The target was a protein adenylyltransferase from Methanosarcina, possibly a single domain of it. The binding site combined helical surface with the N-terminus and neighbouring loops, offering exposed backbone, small hydrophobic patches and several charged side chains.

Target sequence: MQTAEEREELFRKISSFLKKYGATRVSIFGSYVRGEEKPESDIDVLVEFADRKSLLTLVNIELELSDYLGIKVDLLTEKSISPYLIDGIKKEAKVISE

Starting nanobody (VHH): QVQLQESGGGLVQAGGSLRLSCTVSGRTSDNRLMGWFRQAAGKGREFVAAMNWRSSITYHTDSVKGRFTISKDSAKNTMYLQMNSLKPEDTAVYYCAHRYDGRLTSDEDEYDNWGQGTQVTVSS

Co-folded model of the target and the binder:
Amino acid sequence: MQTAEEREELFRKISSFLKKYGATRVSIFGSYVRGEEKPESDIDVLVEFADRKSLLTLVNIELELSDYLGIKVDLLTEKSISPYLIDGIKKEAKVISE
Amino acid sequence: QVQLQESGGGLVQAGGSLRLSCTVSGRTSDNRLMGWFRQAAGKGREFVAAMNWRSSITYHTDSVKGRFTISKDSAKNTMYLQMNSLKPEDTAVYYCAHRYDGRLTSDEDEYDNWGQGTQVTVSS
């Protein structure tokens, strides 16, 4: 679907955007890491912030990023992920900014 | 009302290159989606590539990946499709498409406006 160069540019835009909100670590997981994405696929993003964000703030960041990219973003923090799933997600995840 | 004008089609030998242009006129959003579709004789219209105008994030169908590049010139309100390493199977009428919503889609029914098309013919 995307070339490696196109994917790298997408990842740079995501990390740049989130760092403006105080992100200290940004990772991609799911179909975009596995090369299985389709045009309508969500992009799964695992983010860590320096400061605590309210749920409303996280939703607003997620919506603004989605609107900017033209791709639906599923923005997750470690606390928002089931304890049964987090280890698997972290093993799959590709860190794109820290 | 958005209007689209394609140009740049023509006859080219296999292995050759062409650049298509699509100029957009009328009122639209900076956060719009611009796309290229193509239709071979006797077949349905298929998705080729799309670009979110504001972010410049692009997608291509697998059959053109690495050979076709979508780009823009914002000052001219023009989108391009650079087609390299052309094959006879790329022969089709190429259409520019516009969607007010910038969300990426390959579904032709989601696009709001269409150009009239430009013929690309690739000879063996």
């Amino acid at each position: 679907m995307q070339t490696a160069e196109e994917r790298e540019e997408l990842f740079r835009k995501i990390s740049s955007f989130l760092k403006k909100y105080g992100a200290t670590r940004v990772s991609i997981f799911g179909s975009y890491v596995r090369g299985e994405e389709k045009p309508e696929s969500d992009i799964d993003v695992l983010v860590e912030f320096a400061d605590r964000k309210s749920l409303l703030t996280l939703v607003n960041i997620e919506l603004e990023l989605s609107d900017y990219l033209g791709i639906k973003v599923d923005l997750l923090t470690e606390k928002s992920i089931s304890p049964y799933l987090i280890d698997g997600i972290k093993k799959e995840a590709k860190v794109i900014s820290e | 009302q958005v209007q689209l004008q394609e140009s740049g089609g023509g006859l080219v030998q296999a292995g050759g290159s062409l650049r298509l242009s699509c100029t957009v006129s009328g009122r639209t959003s900076d956060n719009r989606l611009m796309g290229w579709f193509r239709q071979a004789a006797g077949k349905g219209r298929e998705f080729v590539a799309a670009m979110n105008w504001r972010s410049s994030i692009t997608y291509h169908t697998d059959s053109v990946k690495g050979r076709f590049t979508i780009s823009k010139d914002s000052a001219k309100n023009t989108m391009y499709l650079q087609m390299n390493s052309l094959k006879p199977e790329d022969t089709a009428v190429y259409y520019c498409a516009h969607r007010y919503d910038g969300r990426l889609t390959s579904d032709e029914d989601e696009y709001d406006n269409w150009g009239q098309g430009t013929q690309v013919t690739v000879s063996s």

Residues are numbered sequentially along each chain, not by an antibody convention. All structures and binding effects described here were predicted by computation, and none was measured.

In the starting model, the binder's CDR2 lay across the target's N-terminal region and the helix end at Asp67 to Leu69, while CDR3 reached target Pro39, Glu40 and Gly70. Each mutant was made from the best design so far and compared with it.

## Mutant 1: N52W

Asn52, in the binder's CDR2, only grazed target Tyr68, Leu69 and Gly70. Replacing it with tryptophan was strongly disfavored by the calculation, and the starting design was kept. No reliable binding pose emerged, so there were no contacts to explain the loss.

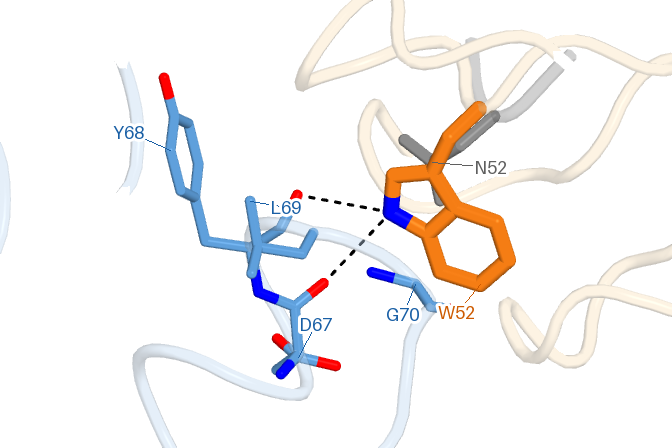
N52W beside target Asp67, Tyr68, Leu69 and Gly70, with the old side chain gray, the new one orange and target residues blue. Dashes in these pictures mark polar contacts in a single prediction; a bond that most other predictions lack is treated as absent in the text.

## Mutant 2: Y59F

This substitution removed the hydroxyl of CDR2 Tyr59, a residue that packed against target Met1, Gln2, Tyr32, Pro39 and Ile71 and hydrogen-bonded to Tyr32. Predicted affinity rose, and Y59F was carried forward. Phe59 gave up the hydrogen bond and the Ile71 contact but added packing on target Glu37 and Lys38. The hydroxyl's bond may not have repaid the cost of taking it out of water.

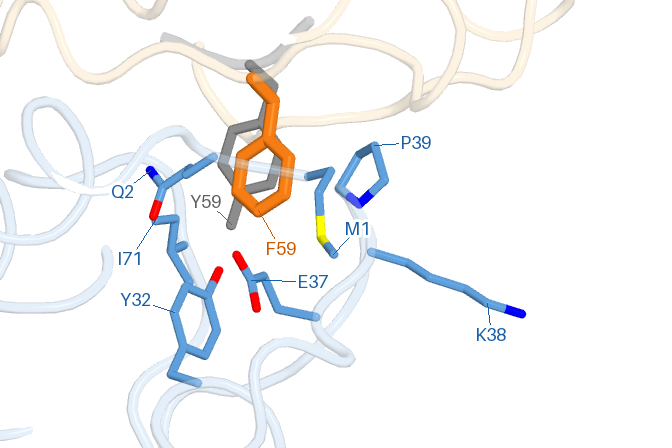
Y59F among target Met1, Gln2, Tyr32, Glu37, Lys38, Pro39 and Ile71.

## Mutant 3: N52W

Tryptophan was next placed at binder position 52 in the Phe59 design, where Asn52 still sat at the fringe of target Tyr68, Leu69 and Gly70. The mutant came out far behind in the prediction and was dropped. Again it could not be placed on the target with confidence.

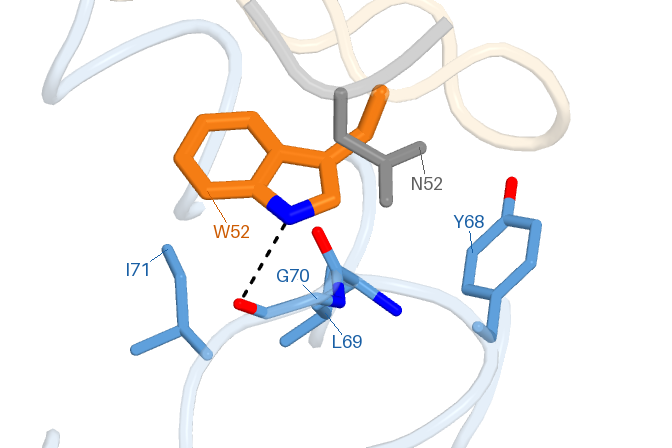
N52W near target Tyr68, Leu69, Gly70 and Ile71.

## Mutant 4: L104M

Leu104 in CDR3 rested on target Pro39 and Ile71 and shared a backbone-to-backbone hydrogen bond with Gly70. The methionine version was a better predicted binder and became the best design so far. Met104 kept the Gly70 bond and Pro39 contact, while packing on target Ile71 passed to binder Ile57. A flexible, unbranched side chain perhaps let the two binder loops settle more comfortably.

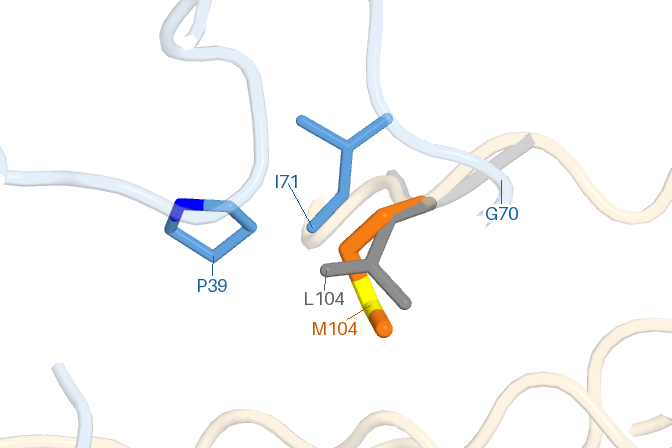
L104M with target Pro39, Gly70 and Ile71.

## Mutant 5: I57V

CDR2 Ile57, which lay against target Leu10, Lys13 and Ile71, was shortened to valine. Predicted affinity was essentially unchanged, and isoleucine stayed. Val57 still reached target Leu10 and Ile71 and exchanged Lys13 for Leu69, apparently an even trade of nonpolar contact.

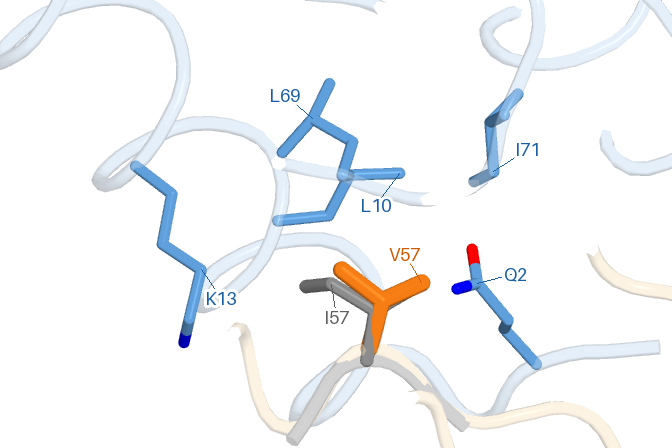
I57V with target Gln2, Leu10, Lys13, Leu69 and Ile71.

## Mutant 6: G102N

Asparagine replaced CDR3 Gly102, which had only marginal contact with target Gly70. The mutant came out about level in the prediction and was not adopted. Asn102 hydrogen-bonded to the backbone of target Asp67, and binder Asn52 to that of Leu69. However, binder Asn31 lost its hydrogen bonds to Asp67, and binder Arg54 its salt bridge to the same residue, so gains and losses plausibly cancelled.

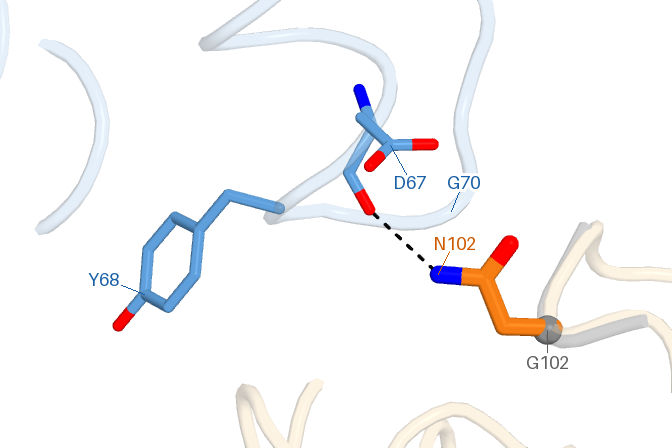
G102N near target Asp67, Tyr68 and Gly70.

## Mutant 7: T58N/T105D/S106D

Three hydroxyl-bearing binder residues changed together. Thr58 in CDR2 had hydrogen-bonded to target Glu6 and, through its backbone, Gln2. In CDR3, Thr105 and Ser106 had bonded to target Glu40, with Ser106 also resting on Pro39.

Predicted affinity fell, and the set was discarded. The binder took a different pose, with Asn58 just brushing target Val59 and both aspartates just brushing target Leu56. Carboxylates in place of hydrogen-bond donors probably repelled Glu40, although no substitution was tested alone.

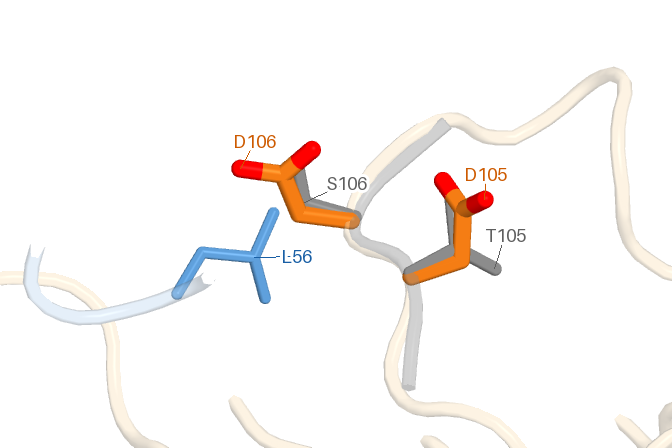
S106D and T105D near target Leu56, with the earlier binder superimposed on the mutant's pose.

## Mutant 8: N52W/D107K/E110L

Binder Asn52 had been in slight contact with target Tyr68, Leu69 and Gly70. In CDR3, Asp107 had scarcely reached target Glu40, and Glu110 had no persistent partner on the target. The combination was favored by the calculation, and all three substitutions were carried forward.

Trp52 hydrogen-bonded to the backbone of target Asp67 and Tyr68 and packed against Leu69 and Gly70. Binder Arg54 gained packing on Tyr68, binder Ser55 a bond to that residue's backbone, and binder Arg103 packing on Gly70. Target Asp67 lost its hydrogen bonds with binder Asn31 and its salt bridge with Arg54. Lys107 remained at the edge of Glu40, and Leu110 made no lasting contact.

N52W alone had twice been strongly disfavored, so its effect seems to depend on context. Removing acidic residues may have eased the approach to an acidic part of the target, or Met104, absent from those earlier mutants, may have helped accommodate the ring. The contacts did not settle this.

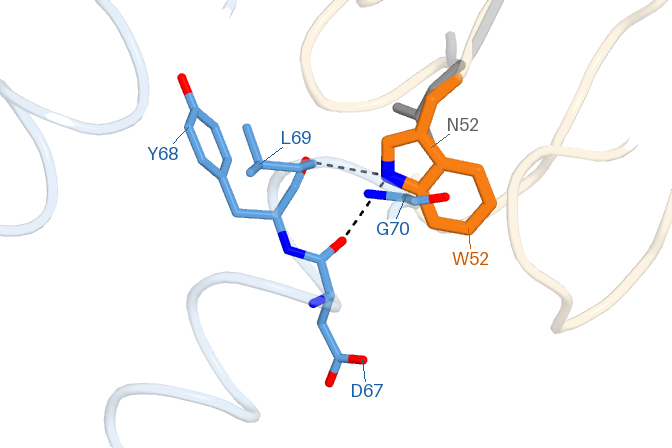
N52W with target Asp67, Tyr68, Leu69 and Gly70.

## Mutant 9: T58V/F59K/T105A

Binder Thr58 had bonded to target Gln2 and Glu6, and Thr105 to Glu40. Phe59 had sat among target Met1, Gln2, Tyr32, Glu37 to Pro39, and Ile71. This mutant was a far poorer predicted binder and was set aside. It gave no dependable pose. Losing the hydroxyls that faced the glutamates and putting a charge in the aromatic ring's place could each have contributed.

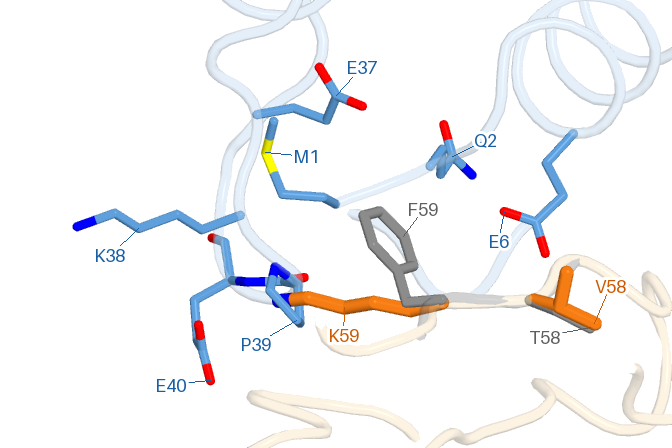
F59K and T58V overlaid on the earlier design's pose, with target Met1, Gln2, Glu6 and Glu37 to Glu40.

## Mutant 10: S55R/F59Y/S106E

CDR2 Ser55 had nestled against target Tyr68 and hydrogen-bonded to the backbone of Tyr68 and Leu69. Binder Phe59 had occupied the pocket around target Tyr32 and Pro39, and Ser106 had bonded to Glu40. Predicted affinity fell sharply, and nothing was retained. No pose was assigned with confidence. Since Tyr59 had been compatible with the starting pose, the likelier causes were arginine's bulk at 55 or a negative charge facing Glu40.

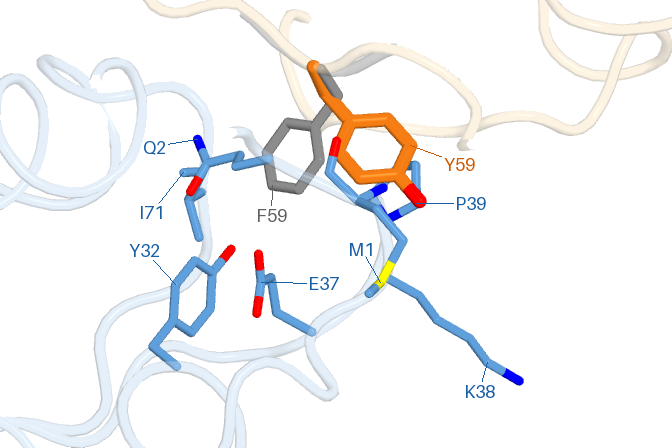
F59Y overlaid on the earlier design's pose, with target Met1, Gln2, Tyr32, Glu37 to Pro39, and Ile71.

## Mutant 11: S55K

Here the only change was to binder Ser55, the partner of the target backbone at Tyr68 and Leu69. Lysine was heavily disfavored by the calculation, so serine remained. The model found no convincing arrangement of the complex. A long, charged side chain probably could not reproduce serine's close-range bonds, and nearby target Lys13 may have repelled it.

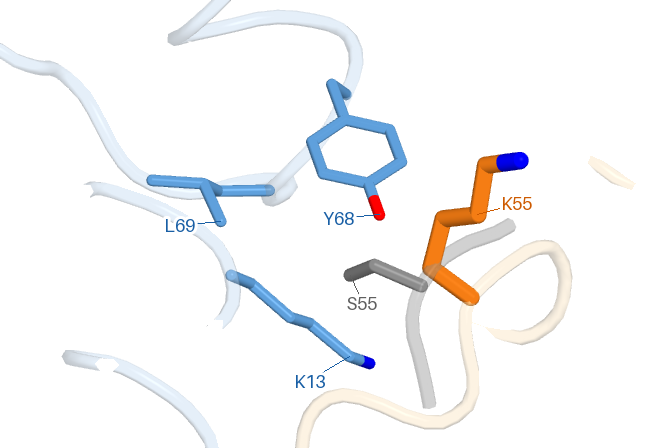
S55K near target Lys13, Tyr68 and Leu69.

## Mutant 12: W52G/R54P/F59Y

In CDR2, Trp52 had covered target Asp67 to Gly70, Arg54 had leaned on Tyr68, and Phe59 had filled the pocket beside the target's N-terminus. The mutant finished far behind in the prediction and was not kept.

Neither Gly52 nor Pro54 held on to the target. Binder Ser55 lost target Tyr68, and framework His60 lost its backbone bond with target Met1. Tyr59 bonded to the backbone of target Met1 and Glu37, binder Asp62 bonded to that of Met1, and binder Thr58 packed against Glu6. These gains apparently could not offset the weakened hold on the helix end.

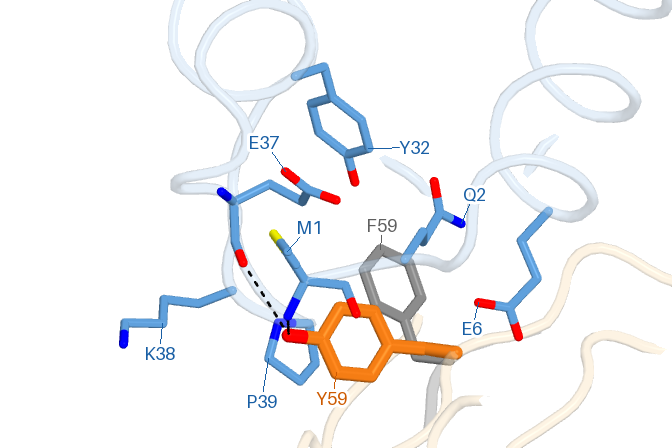
F59Y with target Met1, Gln2, Glu6, Tyr32 and Glu37 to Pro39.

## Mutant 13: R54W

Binder Arg54, which rested against target Tyr68, became tryptophan. The result was a poorer predicted binder, and arginine was retained. Trp54 packed against both target Asp67 and Tyr68, so lost packing did not explain the decline. A positive charge near Asp67 may have been useful even without a salt bridge.

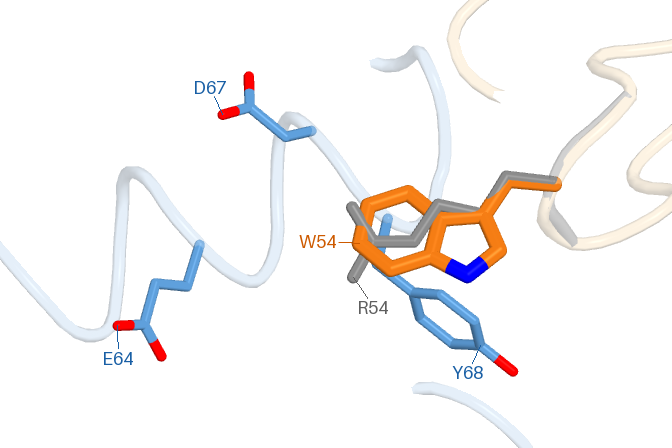
R54W near target Glu64, Asp67 and Tyr68.

## Mutant 14: S55L

Leucine took the place of binder Ser55, which had bonded to the backbone of target Tyr68 and Leu69. Predicted affinity fell steeply, and the best design so far stood. The pose shifted, leaving Leu55 without stable contact. Binder Trp52 lost its bond to target Asp67, and Ile57 came away from target Leu10 and Lys13. Leucine is uncharged, so the problem it shared with lysine was probably size or the missing hydroxyl.

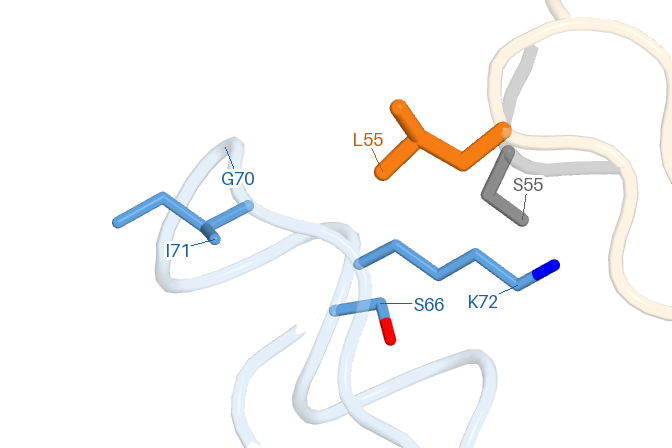
S55L with target Ser66, Gly70, Ile71 and Lys72, the earlier binder superimposed on the mutant's pose.

## Mutant 15: R54K/S55D/I57F

Before these CDR2 substitutions, Arg54 had touched target Tyr68, Ser55 had bonded to the Tyr68 and Leu69 backbone, and Ile57 had lain on Leu10 and Lys13. The set was strongly disfavored by the calculation and went no further. Without a trustworthy pose, the cause was uncertain. Aspartate cannot normally donate a hydrogen bond to a backbone carbonyl, and phenylalanine may have been too large for position 57.

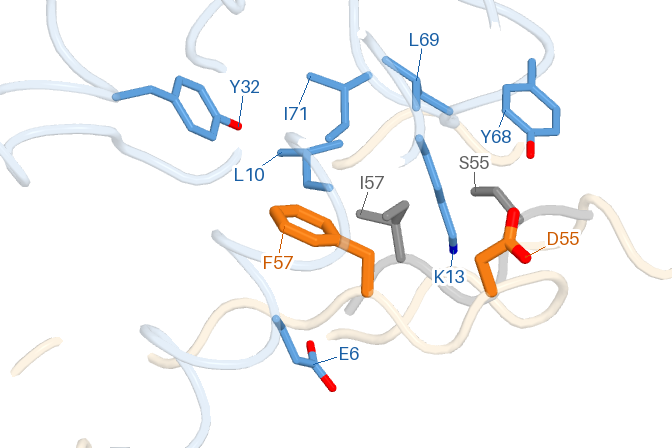
I57F and S55D with target Glu6, Leu10, Lys13, Tyr32, Tyr68, Leu69 and Ile71.

## Mutant 16: N31H/I57L/M104I

CDR1 Asn31 had only skimmed target Asp67, binder Ile57 had packed against Leu10 and Lys13, and binder Met104 had contacted Pro39 and bonded to Gly70. This mutant came out far behind in the prediction and was not adopted.

His31 made no sustained contact, while Leu57 kept the old partners and added target Leu69. Ile104 preserved the backbone bond but packed on Gly70 instead of Pro39. Binder Thr58 lost its bond to target Gln2, and Phe59 and Thr105 lost packing on target Tyr32 and Glu40, respectively. Altered branching at 57 or 104 may have unsettled the neighbouring residues, but the effects were not separated.

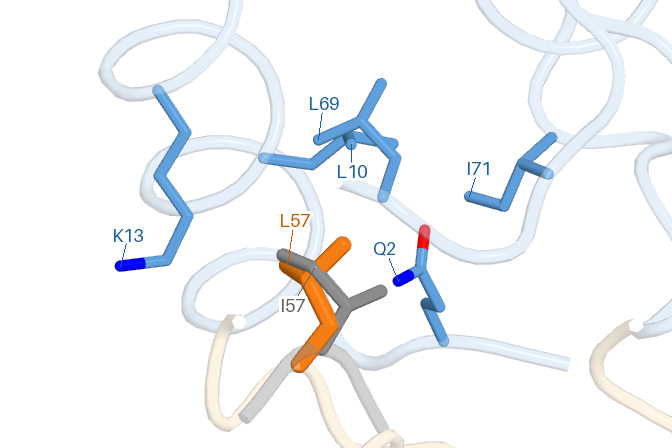
I57L with target Gln2, Leu10, Lys13, Leu69 and Ile71.

## The resulting design

The best design overall was mutant 8, which carried N52W/Y59F/L104M/D107K/E110L relative to the start. It was a far better predicted binder than the starting nanobody, with a confidently modelled interface.

Final sequence: QVQLQESGGGLVQAGGSLRLSCTVSGRTSDNRLMGWFRQAAGKGREFVAAMWWRSSITFHTDSVKGRFTISKDSAKNTMYLQMNSLKPEDTAVYYCAHRYDGRMTSKEDLYDNWGQGTQVTVSS

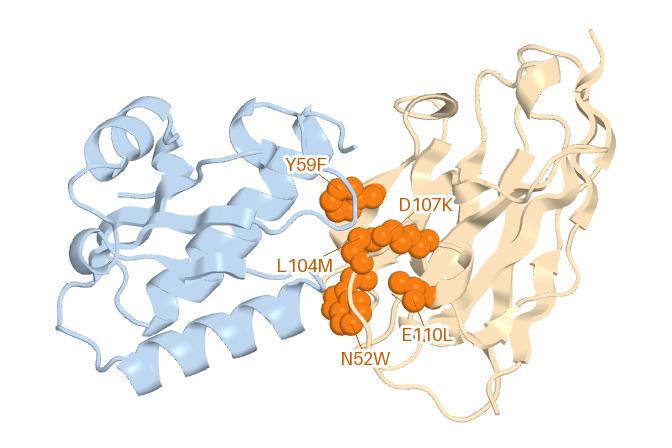
The whole final complex, with the target pale blue, the binder pale orange and side chains that differ from the start as orange spheres.

## What this target wants from a binder

The predictions favored a CDR2 fitted closely to the target's helix end and N-terminal region. Binder position 55 did best as a small hydrogen-bond donor, serine, and phenylalanine was preferred to tyrosine at 59, beside target Tyr32 and Pro39. Isoleucine or valine suited 57, against target Leu10, and arginine was preferred to tryptophan at 54. Trp52 covered target Asp67 to Gly70 but was favored only in a design that also had Met104, Lys107 and Leu110. Binder Thr58 and His60 supplied hydrogen bonds to target Glu6 and the N-terminus, with framework Lys65 resting on target Thr3.

In CDR3, the calculation favored methionine at 104, against target Pro39, and designs that kept hydroxyls at 105 and 106 for target Glu40. Binder Arg103 formed a salt bridge with target Asp67 and lay along Gly70 to Lys72, though it was never varied.

The clearest thing to avoid in the predictions was a larger side chain at binder position 55. Acidic residues at 105 and 106, lysine at 59, and replacement of Thr58 also appeared only in disfavored mutants, but always alongside other substitutions, so those cautions are less certain.